# Substitutions in a minibinder designed against maleylacetoacetate isomerase

The target was maleylacetoacetate isomerase.

Target sequence: MSKPILYSYFRSSCSWRVRTALALKGIDYETHAVNLLKDANLQSEYKELNPMGQVPALVIDGHTLADSLTIMEYLDETRPEPPLFPRNDPFKKALVRQVCQCIAGGIQPLQNLAVLRYLGEDRKAEWGHHFINKGFQNLEKILEGTAGKYCVGDEVTMADLCLVPQVFNANRFKVDMSPFPTISRINETLSHLEAFKASHPTKQPDCPEDLRK

Starting binder sequence: SEADRRIANAPFSEAGEIKKLALDRLKEKFGGKLSPEDFEKLENYILVYYEDFITGSLNKKDFREKKPEFRKILPRLFAKGERLRRRYEAERGR

Backbone model:
């Protein structure tokens, strides 16, 4: 059985979600770096593998999967332990999906490199800052109703895997986190877990050496 | 050099051009003088560093506050490039 191959860019929020899922489930994998800042994702060879032209993509079980949420759900269904979804609570499962979509559908896509390039270098900082800040205002209120130790209750779920990379991006865009104590607390708690440390962008083979500190 | 000075002193209105100038300077200084792998490593550092620099520069104040740190990075990177170039030449007998 061949080792799974993750097509990943170390600074990609969506790639980070999948790296964390693989780490939590103890799945050994090979990293194939896709340098988004050099447009490796737009090359015909990559587009043939993944028509979306985005990272991550995961080659596993004889399949090629794209979209980080899709990949995480596949991993959770095929390698069920530890679970990333509550299995016997439809409402709590819906809450996990709602938090995931708040981030993955409503916040992160506005910072995709394609969007930022369309805006231009002189506008992208303010754009990213604005939409992360606005999205976190909504997310903070949602989490006030769902959070326990983590985003939804007391177990790590897919929602947490979406949150940590988004907070990292918030800091990159200089979002003031002081209005978001629930987001900040959960992120801090998650940052100490081994899976989130191991999946961190600065631990990845394509992270420039001088940035790994 | 004049390019290094432009990079070091660029006003906020030219923030988006700093990355291109740094990459052009890297290519001028080390193009064809390093292994493709080593050149790519230096190139990737510039790409990531300046992406973060621009992303974190909301206004003139942010940009100005980062300039002192910014001015140290390129000379440090070029010093690394010189060490890599000497190693590359030694390996090839040049």
């Amino acid at each position: 059985m061949s080792k799974p191959i993750l097509y990943s860019y170390f600074r990609s929020s969506c790639s980070w979600r999948v790296r964390t899922a693989l780490a939590l489930k103890g799945i050994d994998y090979e990293t194939h770096a896709v340098n988004l800042l050099k447009d490796a994702n737009l090359q015909s060879e990559y587009k043939e593998l993944n028509p979306m032209g985005q990272v991550p993509a995961l080659v596993i079980d004889g399949h090629t999967l794209a979209d980080s949420l899709t990949i995480m759900e596949y991993l959770d269904e095929t390698r069920p332990e530890p679970p990333l979804f509550p299995r016997n609570d439809p409402f709590k499962k819906a809450l996990v999906r709602q938090v995931c979509q708040c981030i993955a559908g409503g916040i992160q896509p506005l910072q995709n490199l394609a969007v930022l390039r369309y805006l231009g270098e002189d506008r992208k900082a303010e754009w990213g800052h604005h939409f992360i800040n606005k999205g976190f205002q909504n997310l903070e209120k949602i989490l006030e109703g769902t959070a326990g130790k983590y985003c939804v209750g007391d177990e790590v779920t897919m929602a947490d895997l979406c949150l940590v990379p988004q907070v990292f991006n918030a800091n990159r865009f200089k979002v003031d986190m002081s209005p978001f104590p629930t987001i900040s607390r959960i992120n801090e708690t998650l940052s100490h877990l081994e899976a989130f440390k191991a999946s961190h962008p600065t631990k990845q083979p394509d992270c420039p050496e001088d940035l790994r500190k | 050099s004049e390019a290094d000075r432009r990079i070091a002193n660029a006003p906020f209105s030219e923030a988006g051009e700093i990355k291109k100038l740094a990459l052009d300077r890297l290519k001028e200084k080390f193009g064809g003088k390093l292994s493709p792998e080593d050149f790519e490593k230096l190139e990737n550092y510039i790409l990531v560093y300046y992406e973060d620099f621009i992303t974190g520069s909301l206004n003139k104040k942010d940009f100005r506050e980062k300039k002192p740190e910014f001015r140290k990075i390129l000379p440090r990177l070029f010093a690394k490039g010189e060490r890599l170039r000497r190693r590359y030449e030694a390996e090839r007998g040049r």

All structures and binding outcomes described here were inferred by computation rather than observed in experiments.

## Trial 1

The starting binder, serving as the parent sequence, had lysine 19 changed to methionine, glutamate 43 to aspartate, leucine 47 to isoleucine and glutamate 51 to arginine. The variant was a far poorer predicted binder and could not be placed reliably on the target.

In the parent, Lys19, Glu43 and Glu51 formed salt bridges with target Glu121, Lys38 and Lys124, respectively, while Leu47 rested against target Leu37 and Lys38. Removing the charge at position 19 and reversing it at 51 may have spoiled this complementarity.

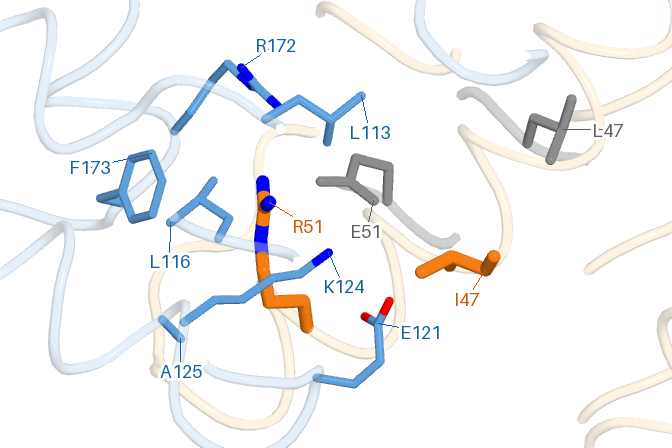
Glutamate 51 to arginine and leucine 47 to isoleucine, overlaid on the parent pose, with old side chains gray, new ones orange and target residues, including Glu121, Lys124 and Arg172, blue. These views use one predicted model apiece and draw its polar contacts as dashes; a bond that most other predictions lack is treated as absent in the text.

## Trial 2

This trial changed glutamate 51 to aspartate, aspartate 52 to histidine, glycine 56 to tyrosine and aspartate 62 to leucine. It came out far behind in the prediction, with no dependable model of the complex.

The parent's Asp52 paired with target Arg11 and Arg172, and its Asp62 with target Lys174. Neither histidine nor leucine carries a negative charge, so the binder probably became a worse match for this basic surface.

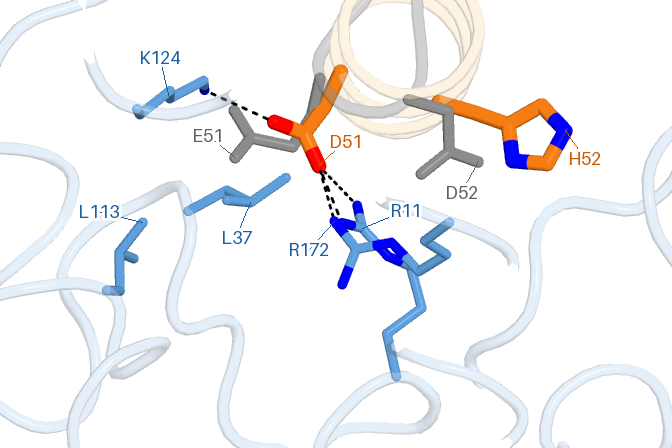
Glutamate 51 to aspartate and aspartate 52 to histidine, with target Arg11, Lys124 and Arg172.

## Trial 3

The substitutions were lysine 19 to methionine, glutamate 43 to arginine, glutamate 51 to valine and aspartate 62 to valine. The result was far inferior by the score, and its binding mode was uncertain.

Each replaced residue had made a salt bridge. Valine could not sustain those to target Lys124 and Lys174, and binder Arg43 would be expected to repel target Lys38.

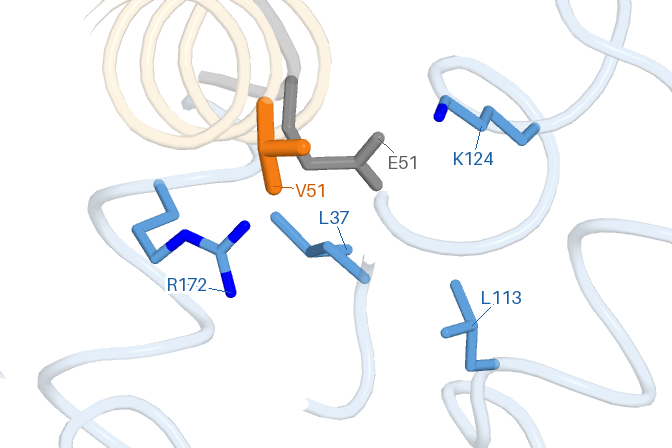
Glutamate 51 to valine, overlaid on the parent pose, with target Leu37, Lys124 and Arg172.

## Trial 4

Changing glycine 16 to asparagine and glycine 56 to tryptophan gave a much poorer predicted binder that lacked a credible bound position.

Binder Gly16 had only grazed target Glu121, as Gly56 had target Arg172 and Lys174. A glycine with little contact can still matter by leaving room. Tryptophan may have crowded position 56, as tyrosine may have in trial 2, although neither was tested alone.

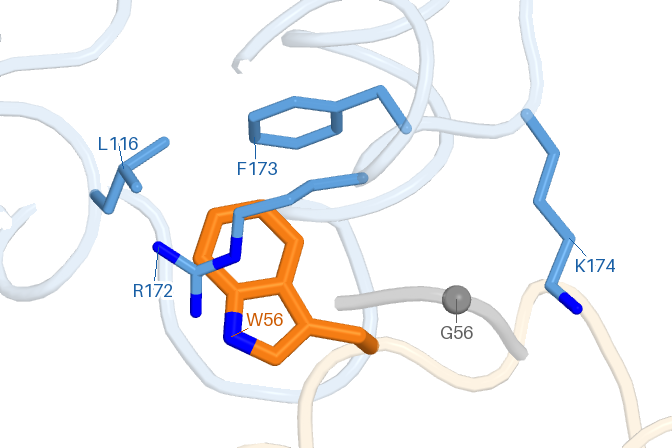
Glycine 56 to tryptophan, with target Arg172, Phe173 and Lys174.

## Trial 5

Alanine 15 was changed to tyrosine, tyrosine 45 to arginine, glycine 56 to serine and phenylalanine 78 to leucine. This variant came out ahead in the prediction and became the parent sequence.

In binder helix 3, Tyr45 had lain against target Asp210 and Leu211. Arg45 kept that packing, reached target Pro208 and formed a salt bridge with Asp210, while binder Lys80 lost its own bridge to that aspartate. The small Ser56 settled against target Lys174. Positions 15 and 78 had no consistent target contact before or after, making Arg45 and Ser56 the likelier contributors.

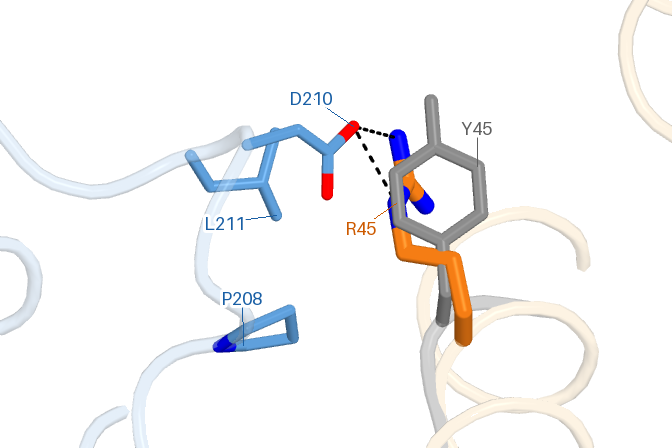
Tyrosine 45 to arginine, with target Pro208, Asp210 and Leu211.

## Trial 6

This trial changed tyrosine 49 to arginine and threonine 55 to serine. The variant was superior by the score, and both substitutions were carried forward.

Binder Tyr49 had made no lasting contact, whereas Arg49 joined Arg45 in pairing with target Asp210. Ser55 lay against target Phe173, as threonine had. Meanwhile, Arg45 left target Pro208 and Leu211, and binder Tyr15 gained contact with target Asp122. Added positive charge beside an acidic patch was a plausible explanation, but the smaller serine may also have helped.

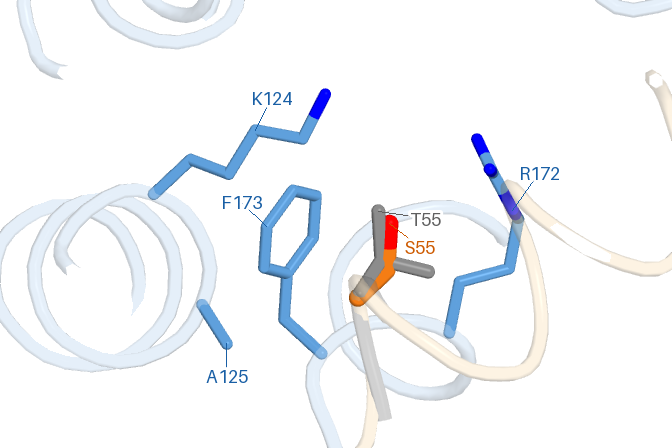
Threonine 55 to serine, with target Ala125, Arg172 and Phe173.

## Trial 7

The substitutions were glutamate 40 to glutamine, arginine 45 to lysine, arginine 49 to glutamine and glutamate 51 to leucine. The design fell far behind the parent sequence in the prediction, and its placement was unresolved.

Neutral residues at binder positions 40, 49 and 51 could not preserve the respective salt bridges to target Lys38, Asp210 and Lys124. Leucine might still have suited target Leu37, which Glu51 had touched, but any such benefit was apparently insufficient.

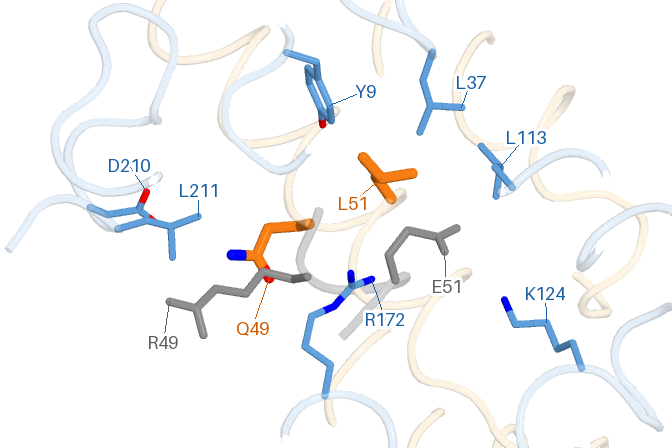
Glutamate 51 to leucine and arginine 49 to glutamine, with target Leu37, Lys124 and Asp210.

## Trial 8

Changing glutamate 51 to glutamine and leucine 58 to histidine produced a far poorer predicted binder with no trustworthy complex.

Glutamine retains the length of glutamate without its charge, hinting that the salt bridge to target Lys124 mattered. However, binder Leu58, in a loop, had packed against target Ala125 and His129, and a more polar histidine there could equally have been responsible.

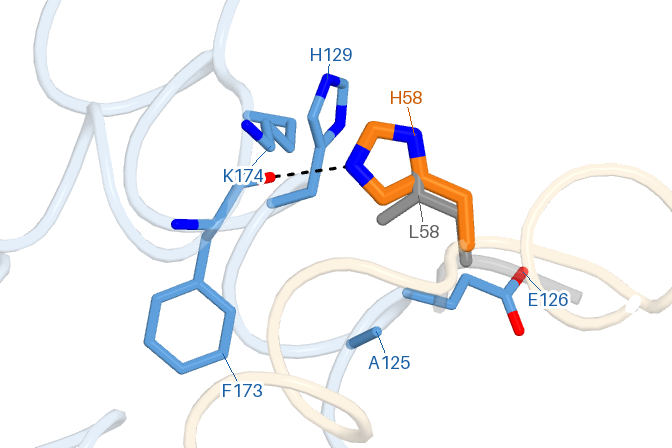
Leucine 58 to histidine, with target Ala125, Glu126 and His129.

## Trial 9

Arginine 6 was changed to tyrosine, glutamate 40 to lysine, serine 55 to tryptophan and lysine 66 to threonine. By the score, the variant was greatly inferior, and no reliable arrangement emerged.

Binder Arg6 had no regular target contact, and Lys66 only brushed target Lys174. More probable causes were the charge reversal facing target Lys38 and the bulk of tryptophan where serine had fitted against target Phe173.

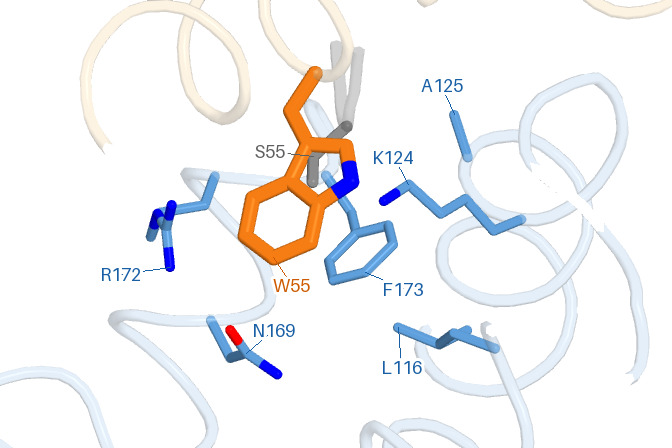
Serine 55 to tryptophan, with target Leu116, Arg172 and Phe173.

## Trial 10

This trial combined arginine 6 to tyrosine with leucine 47 to isoleucine. It came out far behind in the prediction, without a well-defined binding mode.

Binder Arg6, in helix 1, had not engaged the target, but Leu47 had nestled against target Leu37 and Lys38. Isoleucine is similarly hydrophobic yet branches nearer the backbone, so shape may have mattered here. An indirect effect of Tyr6 was not excluded.

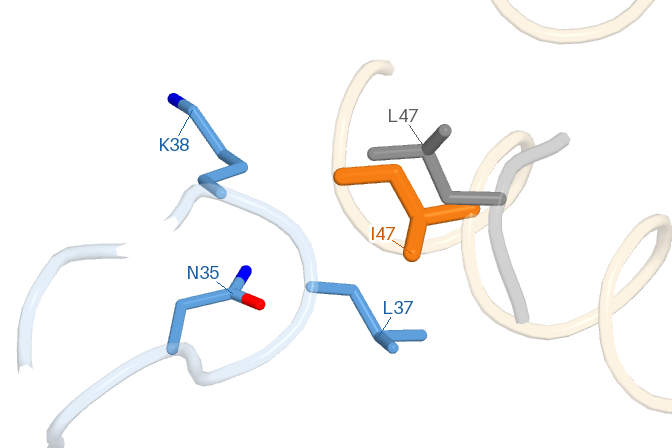
Leucine 47 to isoleucine, with target Asn35, Leu37 and Lys38.

## Trial 11

The substitutions were arginine 45 to glutamine, glutamate 51 to histidine, isoleucine 54 to valine and serine 57 to asparagine. The variant was a much poorer predicted binder.

Hydrogen bonds replaced salt bridges: binder Gln45 bonded to target Asp210, and His51 to target Lys124 and Arg172. Val54 still met target Lys124 and also touched Glu121, Asn57 remained peripheral, and binder Tyr15 lost its packing against target Glu121 and Asp122. Neutral polar groups appeared to be inadequate replacements for charged ones.

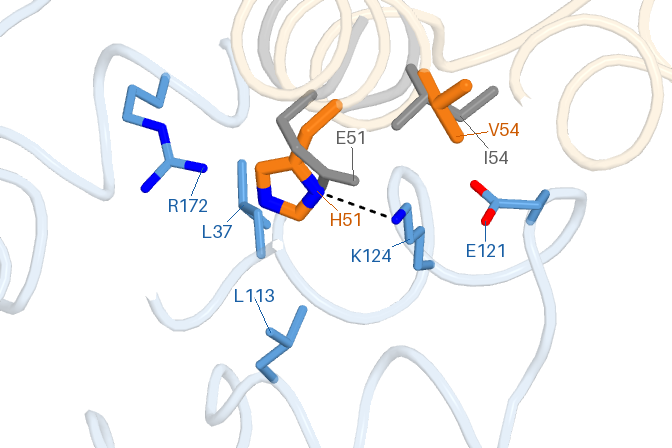
Glutamate 51 to histidine and isoleucine 54 to valine, with target Glu121, Lys124 and Arg172.

## Trial 12

Serine 57 was changed to threonine and leucine 58 to valine. The design was inferior by the score.

Binder position 57 only skimmed target Ala125 in either form. The shorter Val58 lost leucine's packing against target Ala125 and His129, making just marginal contact with Ala125 and Glu126. Binder Tyr15 and Tyr50 also lost packing on the target loop containing Glu121. Valine probably lacked the necessary reach.

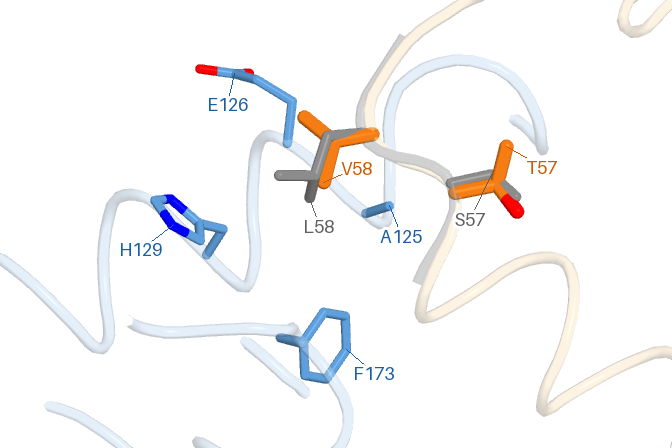
Leucine 58 to valine and serine 57 to threonine, with target Ala125, Glu126 and His129.

## Trial 13

Changing arginine 6 to glutamate and leucine 47 to phenylalanine left the variant far behind in the prediction, with its position on the target undetermined.

An aromatic ring may have been too large for leucine's place against target Leu37 and Lys38. Together with the isoleucine variants, this suggested a preference for leucine's shape, although other substitutions were present each time.

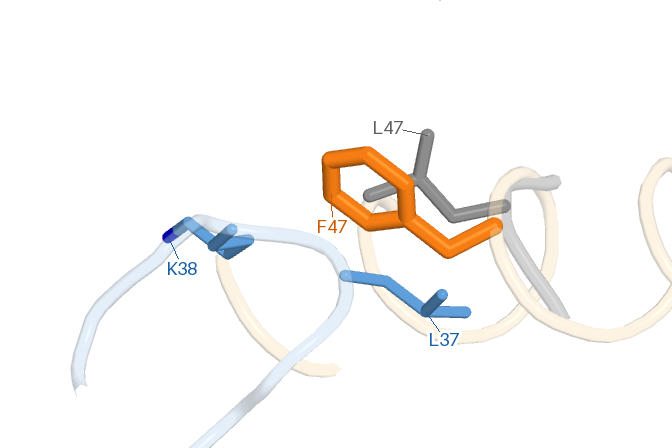
Leucine 47 to phenylalanine, with target Leu37 and Lys38.

## Trial 14

This trial changed tyrosine 15 to lysine and arginine 49 to tyrosine. It came out about level in the prediction, and the parent sequence was retained.

At binder position 15, packing against target Glu121 and Asp122 gave way to a salt bridge with Asp122. Position 49 lost its bridge to target Asp210, but binder Arg45 regained target Pro208 and Leu211, and binder Asp62 paired with target Lys174. These gains and losses may have cancelled.

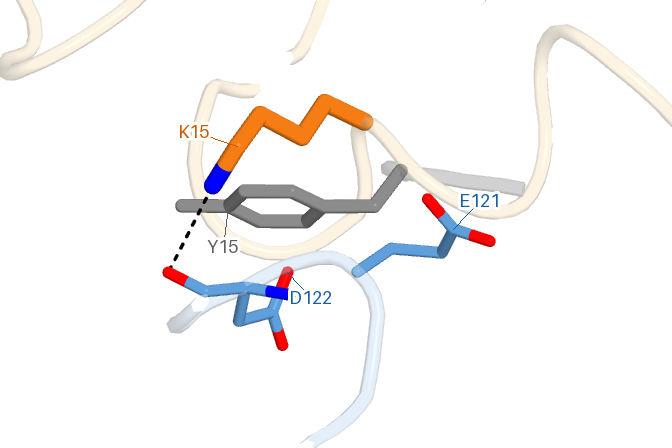
Tyrosine 15 to lysine, with target Glu121 and Asp122.

## Trial 15

Tyrosine 15 was changed to arginine and serine 56 to aspartate. The result was a poorer predicted binder.

Both binder positions kept their packing, while Arg15 added a salt bridge with target Asp122 and Asp56 added one with target Lys174. The contacts therefore did not explain the decline. In general, a new ion pair need not repay the cost of stripping water from its charges.

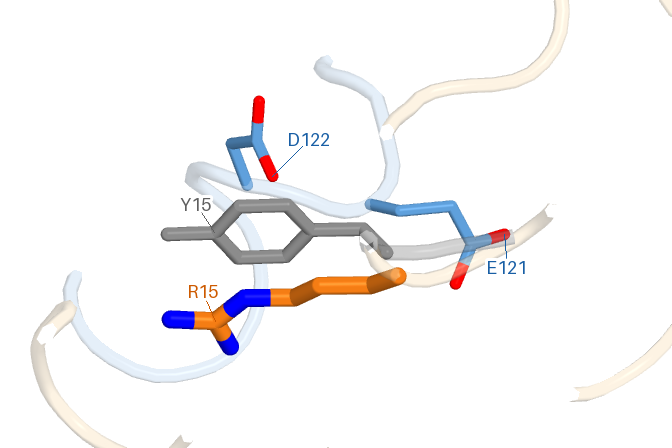
Tyrosine 15 to arginine, with target Glu121 and Asp122.

## Trial 16

The substitutions were glutamate 14 to glutamine and tyrosine 15 to alanine. The variant was a far better predicted binder and became the parent sequence.

Binder position 14 had no persistent contact in either form. Ala15 gave up tyrosine's packing and merely grazed target Glu121, while binder Phe12 came to rest on target Asp122. Less bulk may have let the binder's loop settle, and less negative charge may have suited these acidic target residues. The contacts alone did not account for so large a gain.

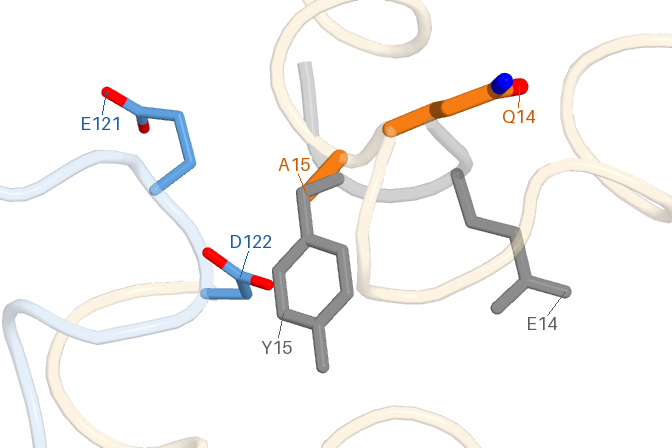
Tyrosine 15 to alanine and glutamate 14 to glutamine, with target Glu121 and Asp122.

## Trial 17

Changing serine 55 to threonine and phenylalanine 63 to histidine made the design far inferior by the score.

Binder position 55 still touched target Phe173, and position 63 in helix 4 engaged the target in neither form, so the contacts offered no explanation. A preference for serine would be consistent with trial 6, but histidine could instead have disturbed the binder's own packing.

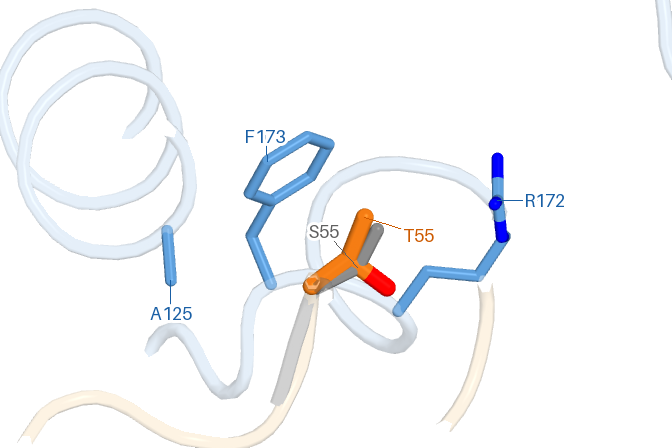
Serine 55 to threonine, with target Ala125, Arg172 and Phe173.

## Trial 18

Arginine 45 was changed to tyrosine, arginine 49 to tyrosine, glutamate 51 to aspartate and aspartate 52 to glutamate. The prediction put this variant far behind.

The tyrosines met target Pro208 and Leu211 but gave up the salt bridges to target Asp210, which binder Arg76 now engaged. Binder Asp51 paired with target Arg11 and Arg172 instead of Lys124, while Glu52 kept Arg11 and lost Arg172. Swapping the acids preserved charge but changed partners, suggesting that length mattered, although the missing arginines could also explain the loss.

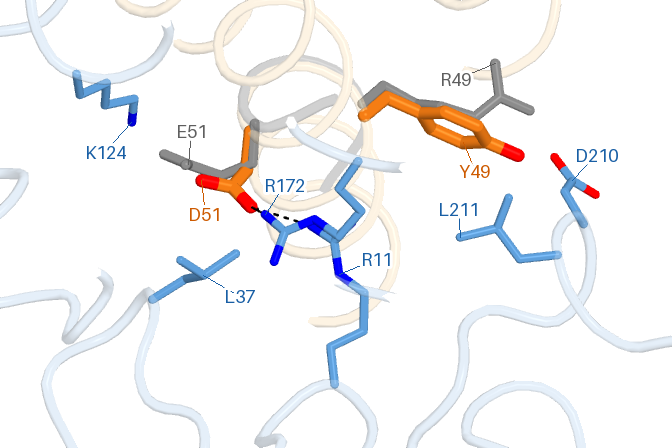
Glutamate 51 to aspartate and arginine 49 to tyrosine, with target Arg11, Lys124, Arg172, Asp210 and Leu211.

## Final design and target preferences

The best design came from trial 16 and was a far better predicted binder than the starting sequence. Its net substitutions were glutamate 14 to glutamine, tyrosines 45 and 49 to arginine, threonine 55 and glycine 56 to serine, and phenylalanine 78 to leucine.

Final binder sequence: SEADRRIANAPFSQAGEIKKLALDRLKEKFGGKLSPEDFEKLENRILVRYEDFISSSLNKKDFREKKPEFRKILPRLLAKGERLRRRYEAERGR

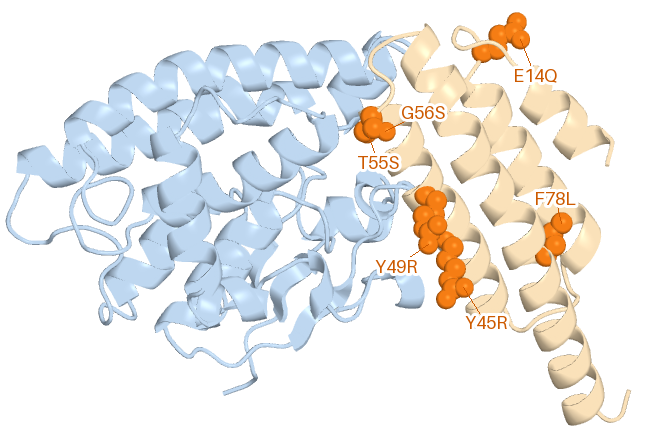
The final complex, with the target pale blue, the binder pale orange and side chains differing from the start as orange spheres.

No substitution was tested alone, so preferences at individual positions remained inferences. The predictions favored an interface carried by binder helix 3, with charges matched locally. Binder Glu43 faced target Lys38, Glu51 faced target Lys124, and Asp52 faced target Arg11 and Arg172. Binder Arg45 and Arg49 complemented target Asp210, although Arg49 appeared replaceable in one combination, and Lys80 in helix 4 paired with target Glu209.

For packing, the predictions favored leucine at binder position 47 against target Leu37 and Lys38, leucine at 58 against target Ala125 and His129, and small serines at 55 and 56 beside target Phe173 and Lys174. Neutral Gln14 with small Ala15 was also favored. The changes to avoid, according to the predictions, were replacing Glu51 or Asp52, reshaping either leucine, and placing large aromatic side chains at 55 or 56.